Engineer: The target is a phage head-tail adapter protein from Bacillales, possibly a single domain of it. Its site consists mostly of strands and neighbouring loops.

Target sequence: MLHDEYPHTVTFQTLSKVPDGGGGFTELWTTKVMAQGFLDTPSSREIFEAQQLNNPLDRNFYFPYRTDIYPNMRCVYNNDGIIETYELIGKPQDQGGQREVMLVPLKLVK

Starting minibinder: NNEGGGEREEEELRIKLEIVLTDIESIIELIRDIRRDARKLIESGKPERRLIRKVVLNAGMVTILTADVIMVLNA

Co-folded model of the target and the binder:
């Protein structure tokens, strides 16, 4: 059953220009789509090694095939009350060309 | 008439409402998922940790999306 493989809900946001009431705009990240998928968990060694190299921590998000997620978006995940925000490293890729599973690498924003 | 300024305010509100409609549709979907999962837990009678965690995480996302609606409308 695919529901056991996709336990994580995230949103993907785009940068929107929102009227500010004074004739101008405020730029806000707003939700574009919601997705259910699987966020992999880096090991403690991978976290420590990324910190030693001063590299942002990467993780992969796997999700059912879709075409409405773009690399200029960002991904928001609620990790037990801790909001984690990720930038996309490139566009989501169709694994094996089967139109079944997508993968997008994510980088944690500081 | 005196309503020319009101037309601009109405258009700006419409733009904000169109932006938050995506959040609202996502909230509706999350609430439906929460309800379904809660019913599964009641029917099974078992404290299935994966399902309980999913309800908690989805409820947390509803909170985030609700805050986004407020932020956009108050911009």
């Amino acid at each position: 059953m695919l529901h056991d493989e996709y336990p994580h809900t995230v949103t993907f946001q785009t940068l929107s220009k929102v009227p500010d009431g004074g004739g101008g705009f405020t730029e806000l990240w707003t939700t574009k789509v919601m997705a259910q998928g699987f966020l992999d968990t880096p090991s403690s060694r991978e976290i420590f090694e990324a910190q030693q190299l001063n590299n942002p921590l990467d993780r992969n998000f796997y999700f059912p095939y879709r075409t409405d997620i773009y690399p200029n978006m960002r991904c928001v995940y609620n990790n037990d009350g801790i909001i984690e925000t990720y930038e996309l490293i490139g566009k989501p890729q169709d694994q094996g060309g089967q139109r079944e599973v997508m993968l997008v690498p994510l980088k944690l924003v500081k | 008439n005196n309503e020319g300024g009101g037309e601009r305010e109405e258009e700006e509100l419409r733009i904000k409402l169109e932006i938050v409609l995506t959040d609202i549709e996502s909230i509706i979907e999350l609430i439906r998922d929460i309800r379904r999962d809660a019913r599964k837990l009641i029917e099974s009678g078992k404290p299935e940790r994966r399902l309980i965690r999913k309800v908690v995480l989805n409820a947390g996302m509803v909170t985030i999306l609700t805050a986004d609606v407020i932020m956009v409308l108050n911009a």

Analyst: All structures and outcomes here are computed predictions, not measurements. The binder has 75 residues and presents two helices to the site. Each step replaces binder residues and is compared with the baseline, the best design so far.

Engineer: What does p.Asp23Asn + p.Arg53Asp do?

Analyst: Asp23, in the first helix, hydrogen-bonds to target Thr31, and Arg53, in the second, forms a salt bridge with target Asp80. Predicted affinity falls, and no reliable pose emerges. Repulsion between two aspartates is a plausible cause, though neither replacement is isolated.

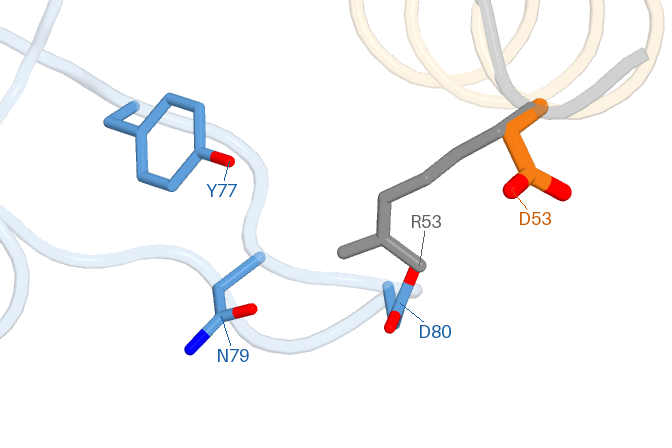
Binder p.Arg53Asp beside target Tyr77, Asn79 and Asp80, with the old side chain gray, the new one orange and target residues blue. Here and below, any dashes link polar atoms that lie close in one sampled model; the text counts only contacts that most of the models share.

Engineer: And p.Glu29Leu + p.Asp33Glu?

Analyst: In the first helix, Glu29 lies against target Met34 and Asp33 hydrogen-bonds to target Gln36. The rank is about the same, so the baseline stays. Both new side chains keep those contacts, which probably explains it.

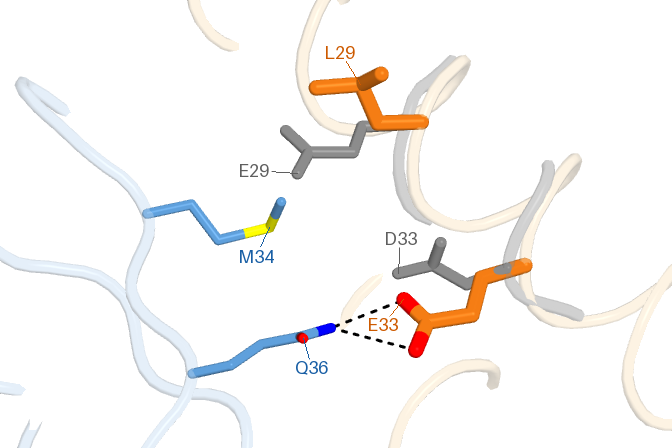
Binder p.Glu29Leu + p.Asp33Glu beside target Met34 and Gln36.

Engineer: What about p.Thr22Trp + p.Val72Ser?

Analyst: Thr22 rests on target Thr31 and Lys32, while Val72, late in the second helix, grazes target Val18, Leu28 and Thr30. The pair underperforms in silico. Its placement is uncertain, but tryptophan may be too bulky, or serine too polar for its neighbours.

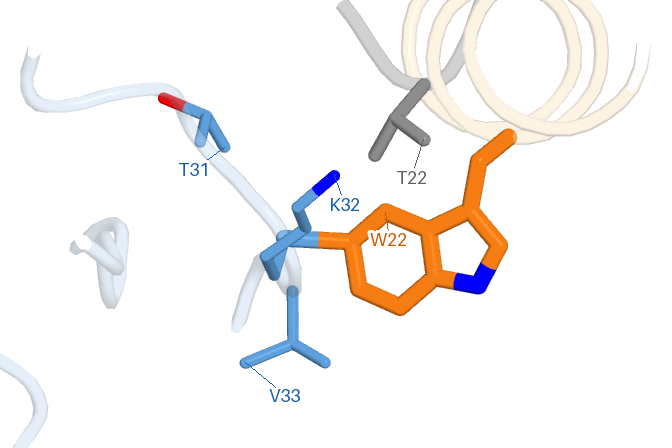
Binder p.Thr22Trp near target Thr31, Lys32 and Val33.

Engineer: How does p.Thr22Pro + p.Ile64Glu fare?

Analyst: Thr22 has those same contacts, and Ile64 sits against target Asn78 and Ile83. Predicted affinity is essentially unchanged, and neither is kept. Pro22 retains target Lys32 and Glu64 retains target Ile83. Binder Ile19 and Val72 settle against target Val18, perhaps offsetting the lost contacts.

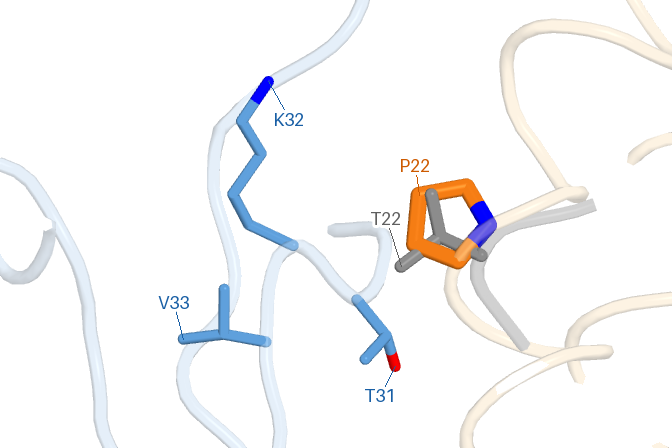
Binder p.Thr22Pro near target Thr31, Lys32 and Val33.

Engineer: And p.Glu29Asp + p.Val72Ala?

Analyst: These shorten the side chains at target Met34 and near target Val18, Leu28 and Thr30. The variant ranks lower, without a dependable pose. Either residue may now fall short of its partners.

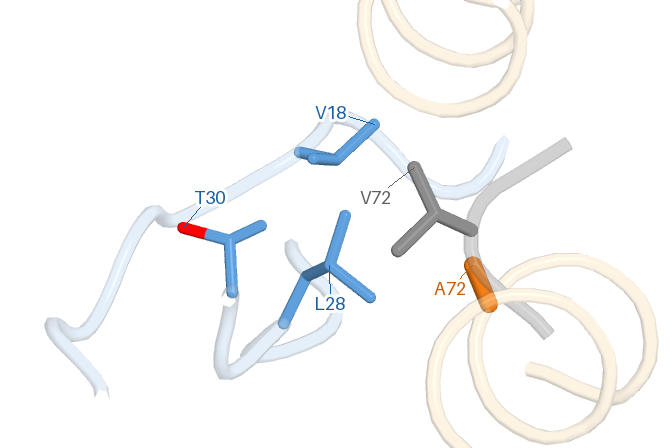
Binder p.Val72Ala near target Val18, Leu28 and Thr30.

Engineer: What does p.Glu12Lys do alone?

Analyst: Glu12, early in the first helix, leans on target Pro19. Predicted binding is weaker, and the complex is poorly defined. The charge reversal may be responsible, but a proline contact does not explain why.

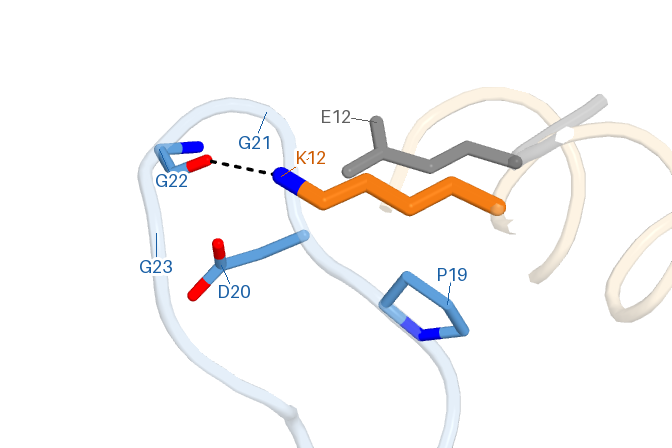
Binder p.Glu12Lys beside target Pro19 through Gly23.

Engineer: What about p.Ser26Thr + p.Leu65Arg?

Analyst: Ser26 meets target Met34, and Leu65 meets target Thr31. Predicted affinity decreases, leaving the starting design as the baseline. There is no trustworthy pose, though arginine may bury a charge where leucine gives nonpolar contact.

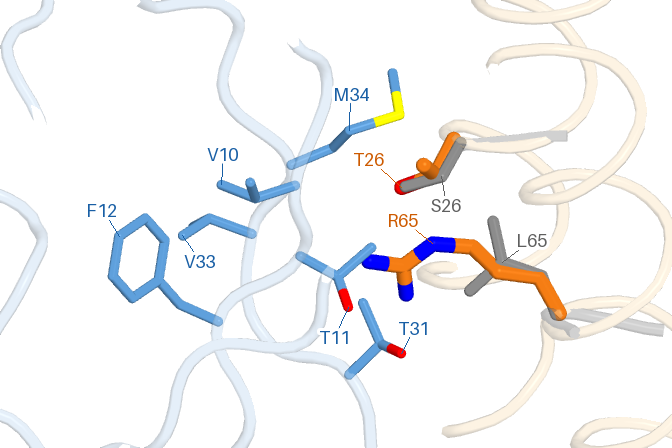
Binder p.Ser26Thr + p.Leu65Arg, overlaid on the baseline pose, near target Thr11, Thr31 and Met34.

Engineer: And p.Asp68Glu + p.Ala75Met?

Analyst: Asp68, in the second helix, scarcely reaches target Gln13 and Thr31, and the terminal Ala75 touches target Val18. The pair ranks higher and becomes the baseline. Glu68 lies against target Thr30 and Thr31, hydrogen-bonding to the latter's backbone and side chain, while Met75 spans target Val18 and Thr26. Extra reach at either position seems to outweigh the contacts that binder Thr22 and Asp23 lose with target Thr31.

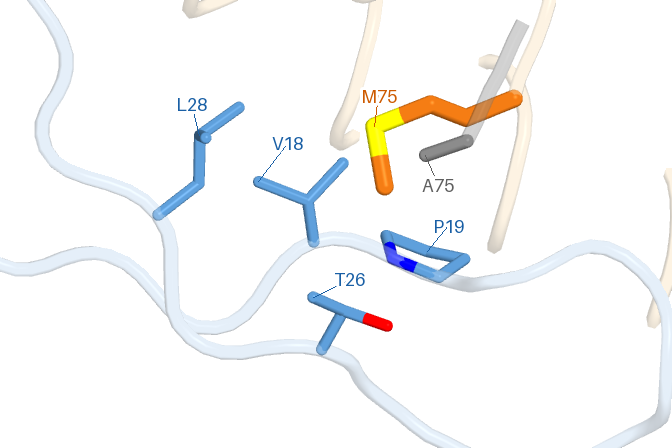
Binder p.Ala75Met near target Val18, Pro19, Thr26 and Leu28.

Engineer: How does p.Glu12Leu + p.Asn58Leu fare?

Analyst: Glu12 contacts target Pro19, and Asn58 hydrogen-bonds to target Thr9. Predicted affinity falls sharply, with no reliable placement. Leucine's side chain cannot make that bond, but losing Glu12 may matter too, as the lysine variant suggests.

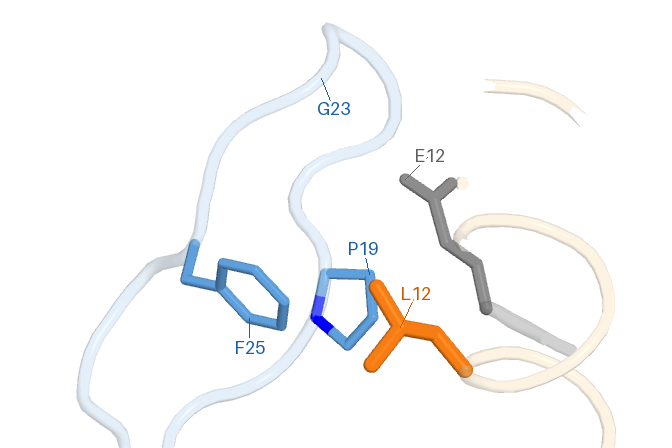
Binder p.Glu12Leu, overlaid on the baseline pose, near target Pro19, Gly23 and Phe25.

Engineer: What about p.Met61Arg + p.Val72Leu?

Analyst: Met61 covers target Val10 and Thr11, and Val72 brushes target Val18 and Leu28. Predicted binding is far weaker, and the pose is unresolved. Arginine may be too polar for that surface, although leucine could contribute.

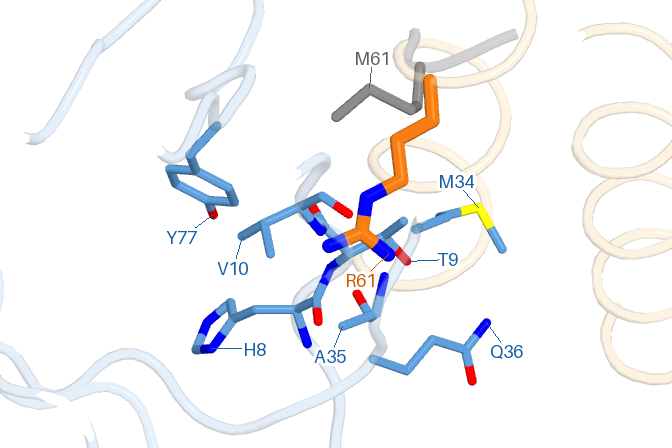
Binder p.Met61Arg, overlaid on the baseline pose, near target Thr9, Val10 and Tyr77.

Engineer: And p.Thr22Gln + p.Asp33Thr?

Analyst: Thr22 now rests on target Lys32, and Asp33 still bonds to target Gln36. The rank hardly moves, and the baseline stays. Both new residues only skim the target, suggesting that the old contacts contribute little.

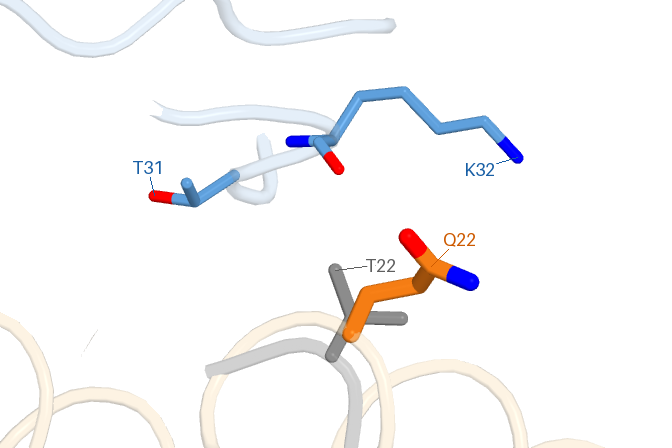
Binder p.Thr22Gln beside target Thr31 and Lys32.

Engineer: What does p.Glu29Asp + p.Glu68Lys do?

Analyst: Glu29 touches target Met34, while Glu68 contacts target Thr30 and bonds to target Thr31. This step ranks far lower and yields no credible pose. Lysine's side chain cannot accept hydrogen bonds as glutamate's does, a likely cost, though Asp29 also appears in an earlier lower-ranked pair.

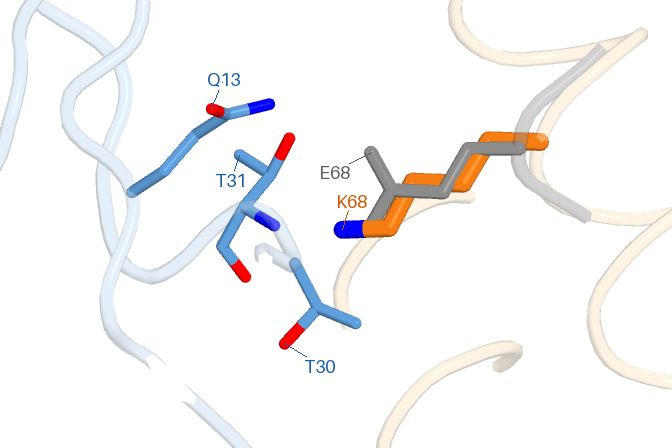
Binder p.Glu68Lys, overlaid on the baseline pose, near target Gln13, Thr30 and Thr31.

Engineer: And p.Leu57Asn?

Analyst: Leu57, in the second helix, sits loosely by target Tyr77, Asn78 and Asp80. Predicted affinity increases greatly, and Asn57 joins the baseline. Its backbone hydrogen-bonds to target Asn78, and it bonds to both backbone and side chain of target Asp80. Binder Met61 also gains contact with target Tyr77. A small amide apparently suits this polar turn better than a hydrocarbon does.

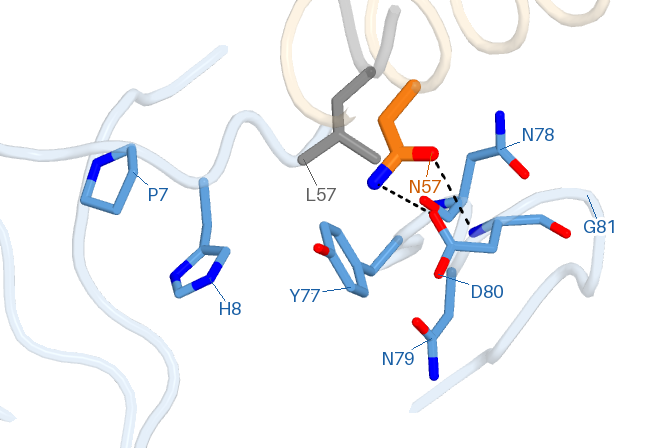
Binder p.Leu57Asn beside target Tyr77 through Gly81.

Engineer: How does p.Asp33Met + p.Met75Gln fare?

Analyst: Asp33 bonds to target Gln36, and Met75 lies on target Val18 and Thr26. The pair outperforms the baseline in silico and is carried forward. Met33 trades the bond for packing. Gln75 keeps both contacts, adds target Leu28 and hydrogen-bonds to target Thr26, while binder Glu68 regains packing against target Thr31. Glutamine's mix of length and polarity may help, but its share is not isolated.

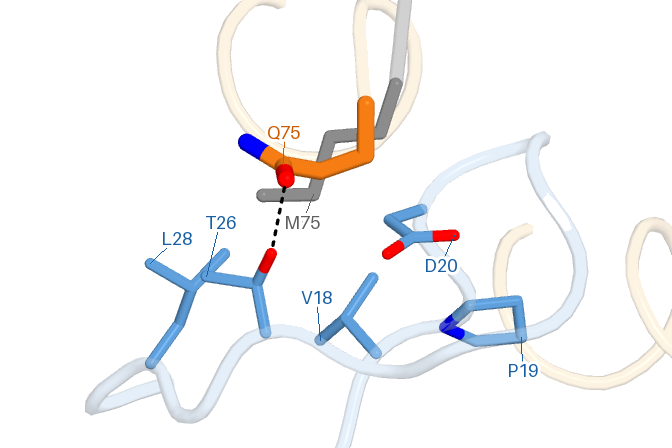
Binder p.Met75Gln near target Val18, Thr26 and Leu28.

Engineer: What about p.Glu29Met + p.Arg53Ile?

Analyst: Glu29 meets target Met34, and Arg53 lies against target Asp80 in a salt bridge. Predicted affinity decreases, so neither is kept. Met29 preserves its contact, but Ile53 has no lasting partner. The missing salt bridge is the likelier cause, despite a new hydrogen bond from binder Asn57 to target Tyr77.

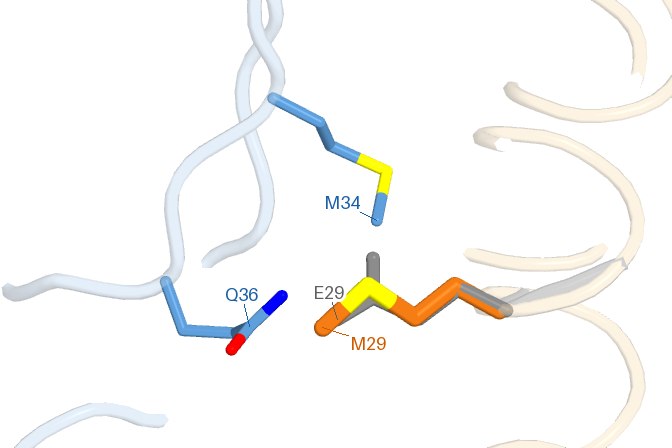
Binder p.Glu29Met beside target Met34 and Gln36.

Engineer: And p.Asp23Ala + p.Ser26Ile?

Analyst: Asp23 now only grazes target Thr31, and Ser26 skims target Thr31 and Met34. Predicted affinity rises, and both are kept. Ala23 makes no stable contact, while Ile26 fits against target Val33 and Met34, plausibly covering nonpolar surface better. Binder Met33 also reaches target Met34, and binder Lys54 and Asn57 gain hydrogen bonds to target Gln36 and the target Asn78 backbone, respectively.

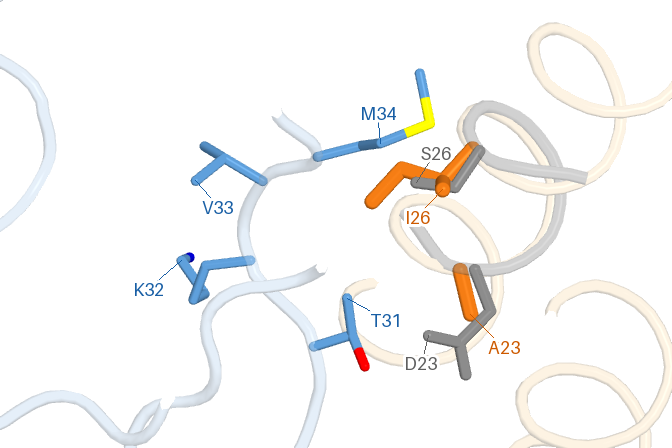
Binder p.Asp23Ala + p.Ser26Ile beside target Thr31 through Met34.

Engineer: Which design is best overall?

Analyst: The one carrying p.Asp23Ala + p.Ser26Ile + p.Asp33Met + p.Leu57Asn + p.Asp68Glu + p.Ala75Gln. It ranks far higher than the start, with a confidently predicted interface.

Its sequence: NNEGGGEREEEELRIKLEIVLTAIEIIIELIRMIRRDARKLIESGKPERRLIRKVVNNAGMVTILTAEVIMVLNQ

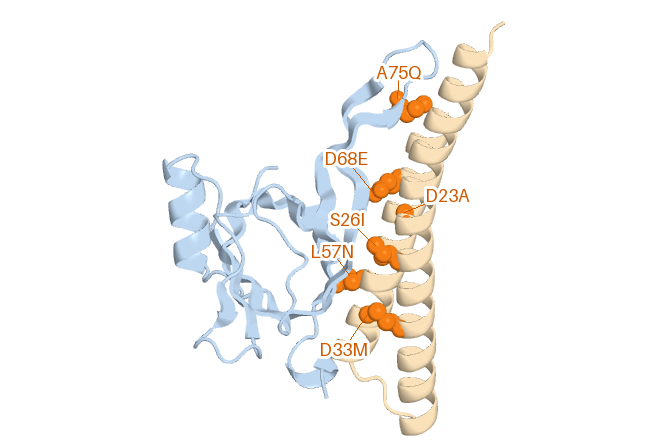
The whole final complex, with the target pale blue, the binder pale orange and side chains that differ from the start as orange spheres.

Engineer: What does this target want from a binder?

Analyst: The predictions favor polar partners for target Asn78 through Asp80: asparagine at binder position 57, the clearest single gain, and arginine at 53. They also favor Glu68 reaching target Thr31, nonpolar Ile26 and Met33 around target Met34, and Gln75 at target Thr26, though that evidence comes from paired replacements. Binder Glu12, Asn58, Met61 and Leu65 appear worth keeping, while position 22 tolerates some variety.

The predictions disfavor lysine at binder position 12. With less certainty, they also argue against losing Arg53, placing positive charges at 61, 65 or 68, shortening Glu29 or replacing Val72.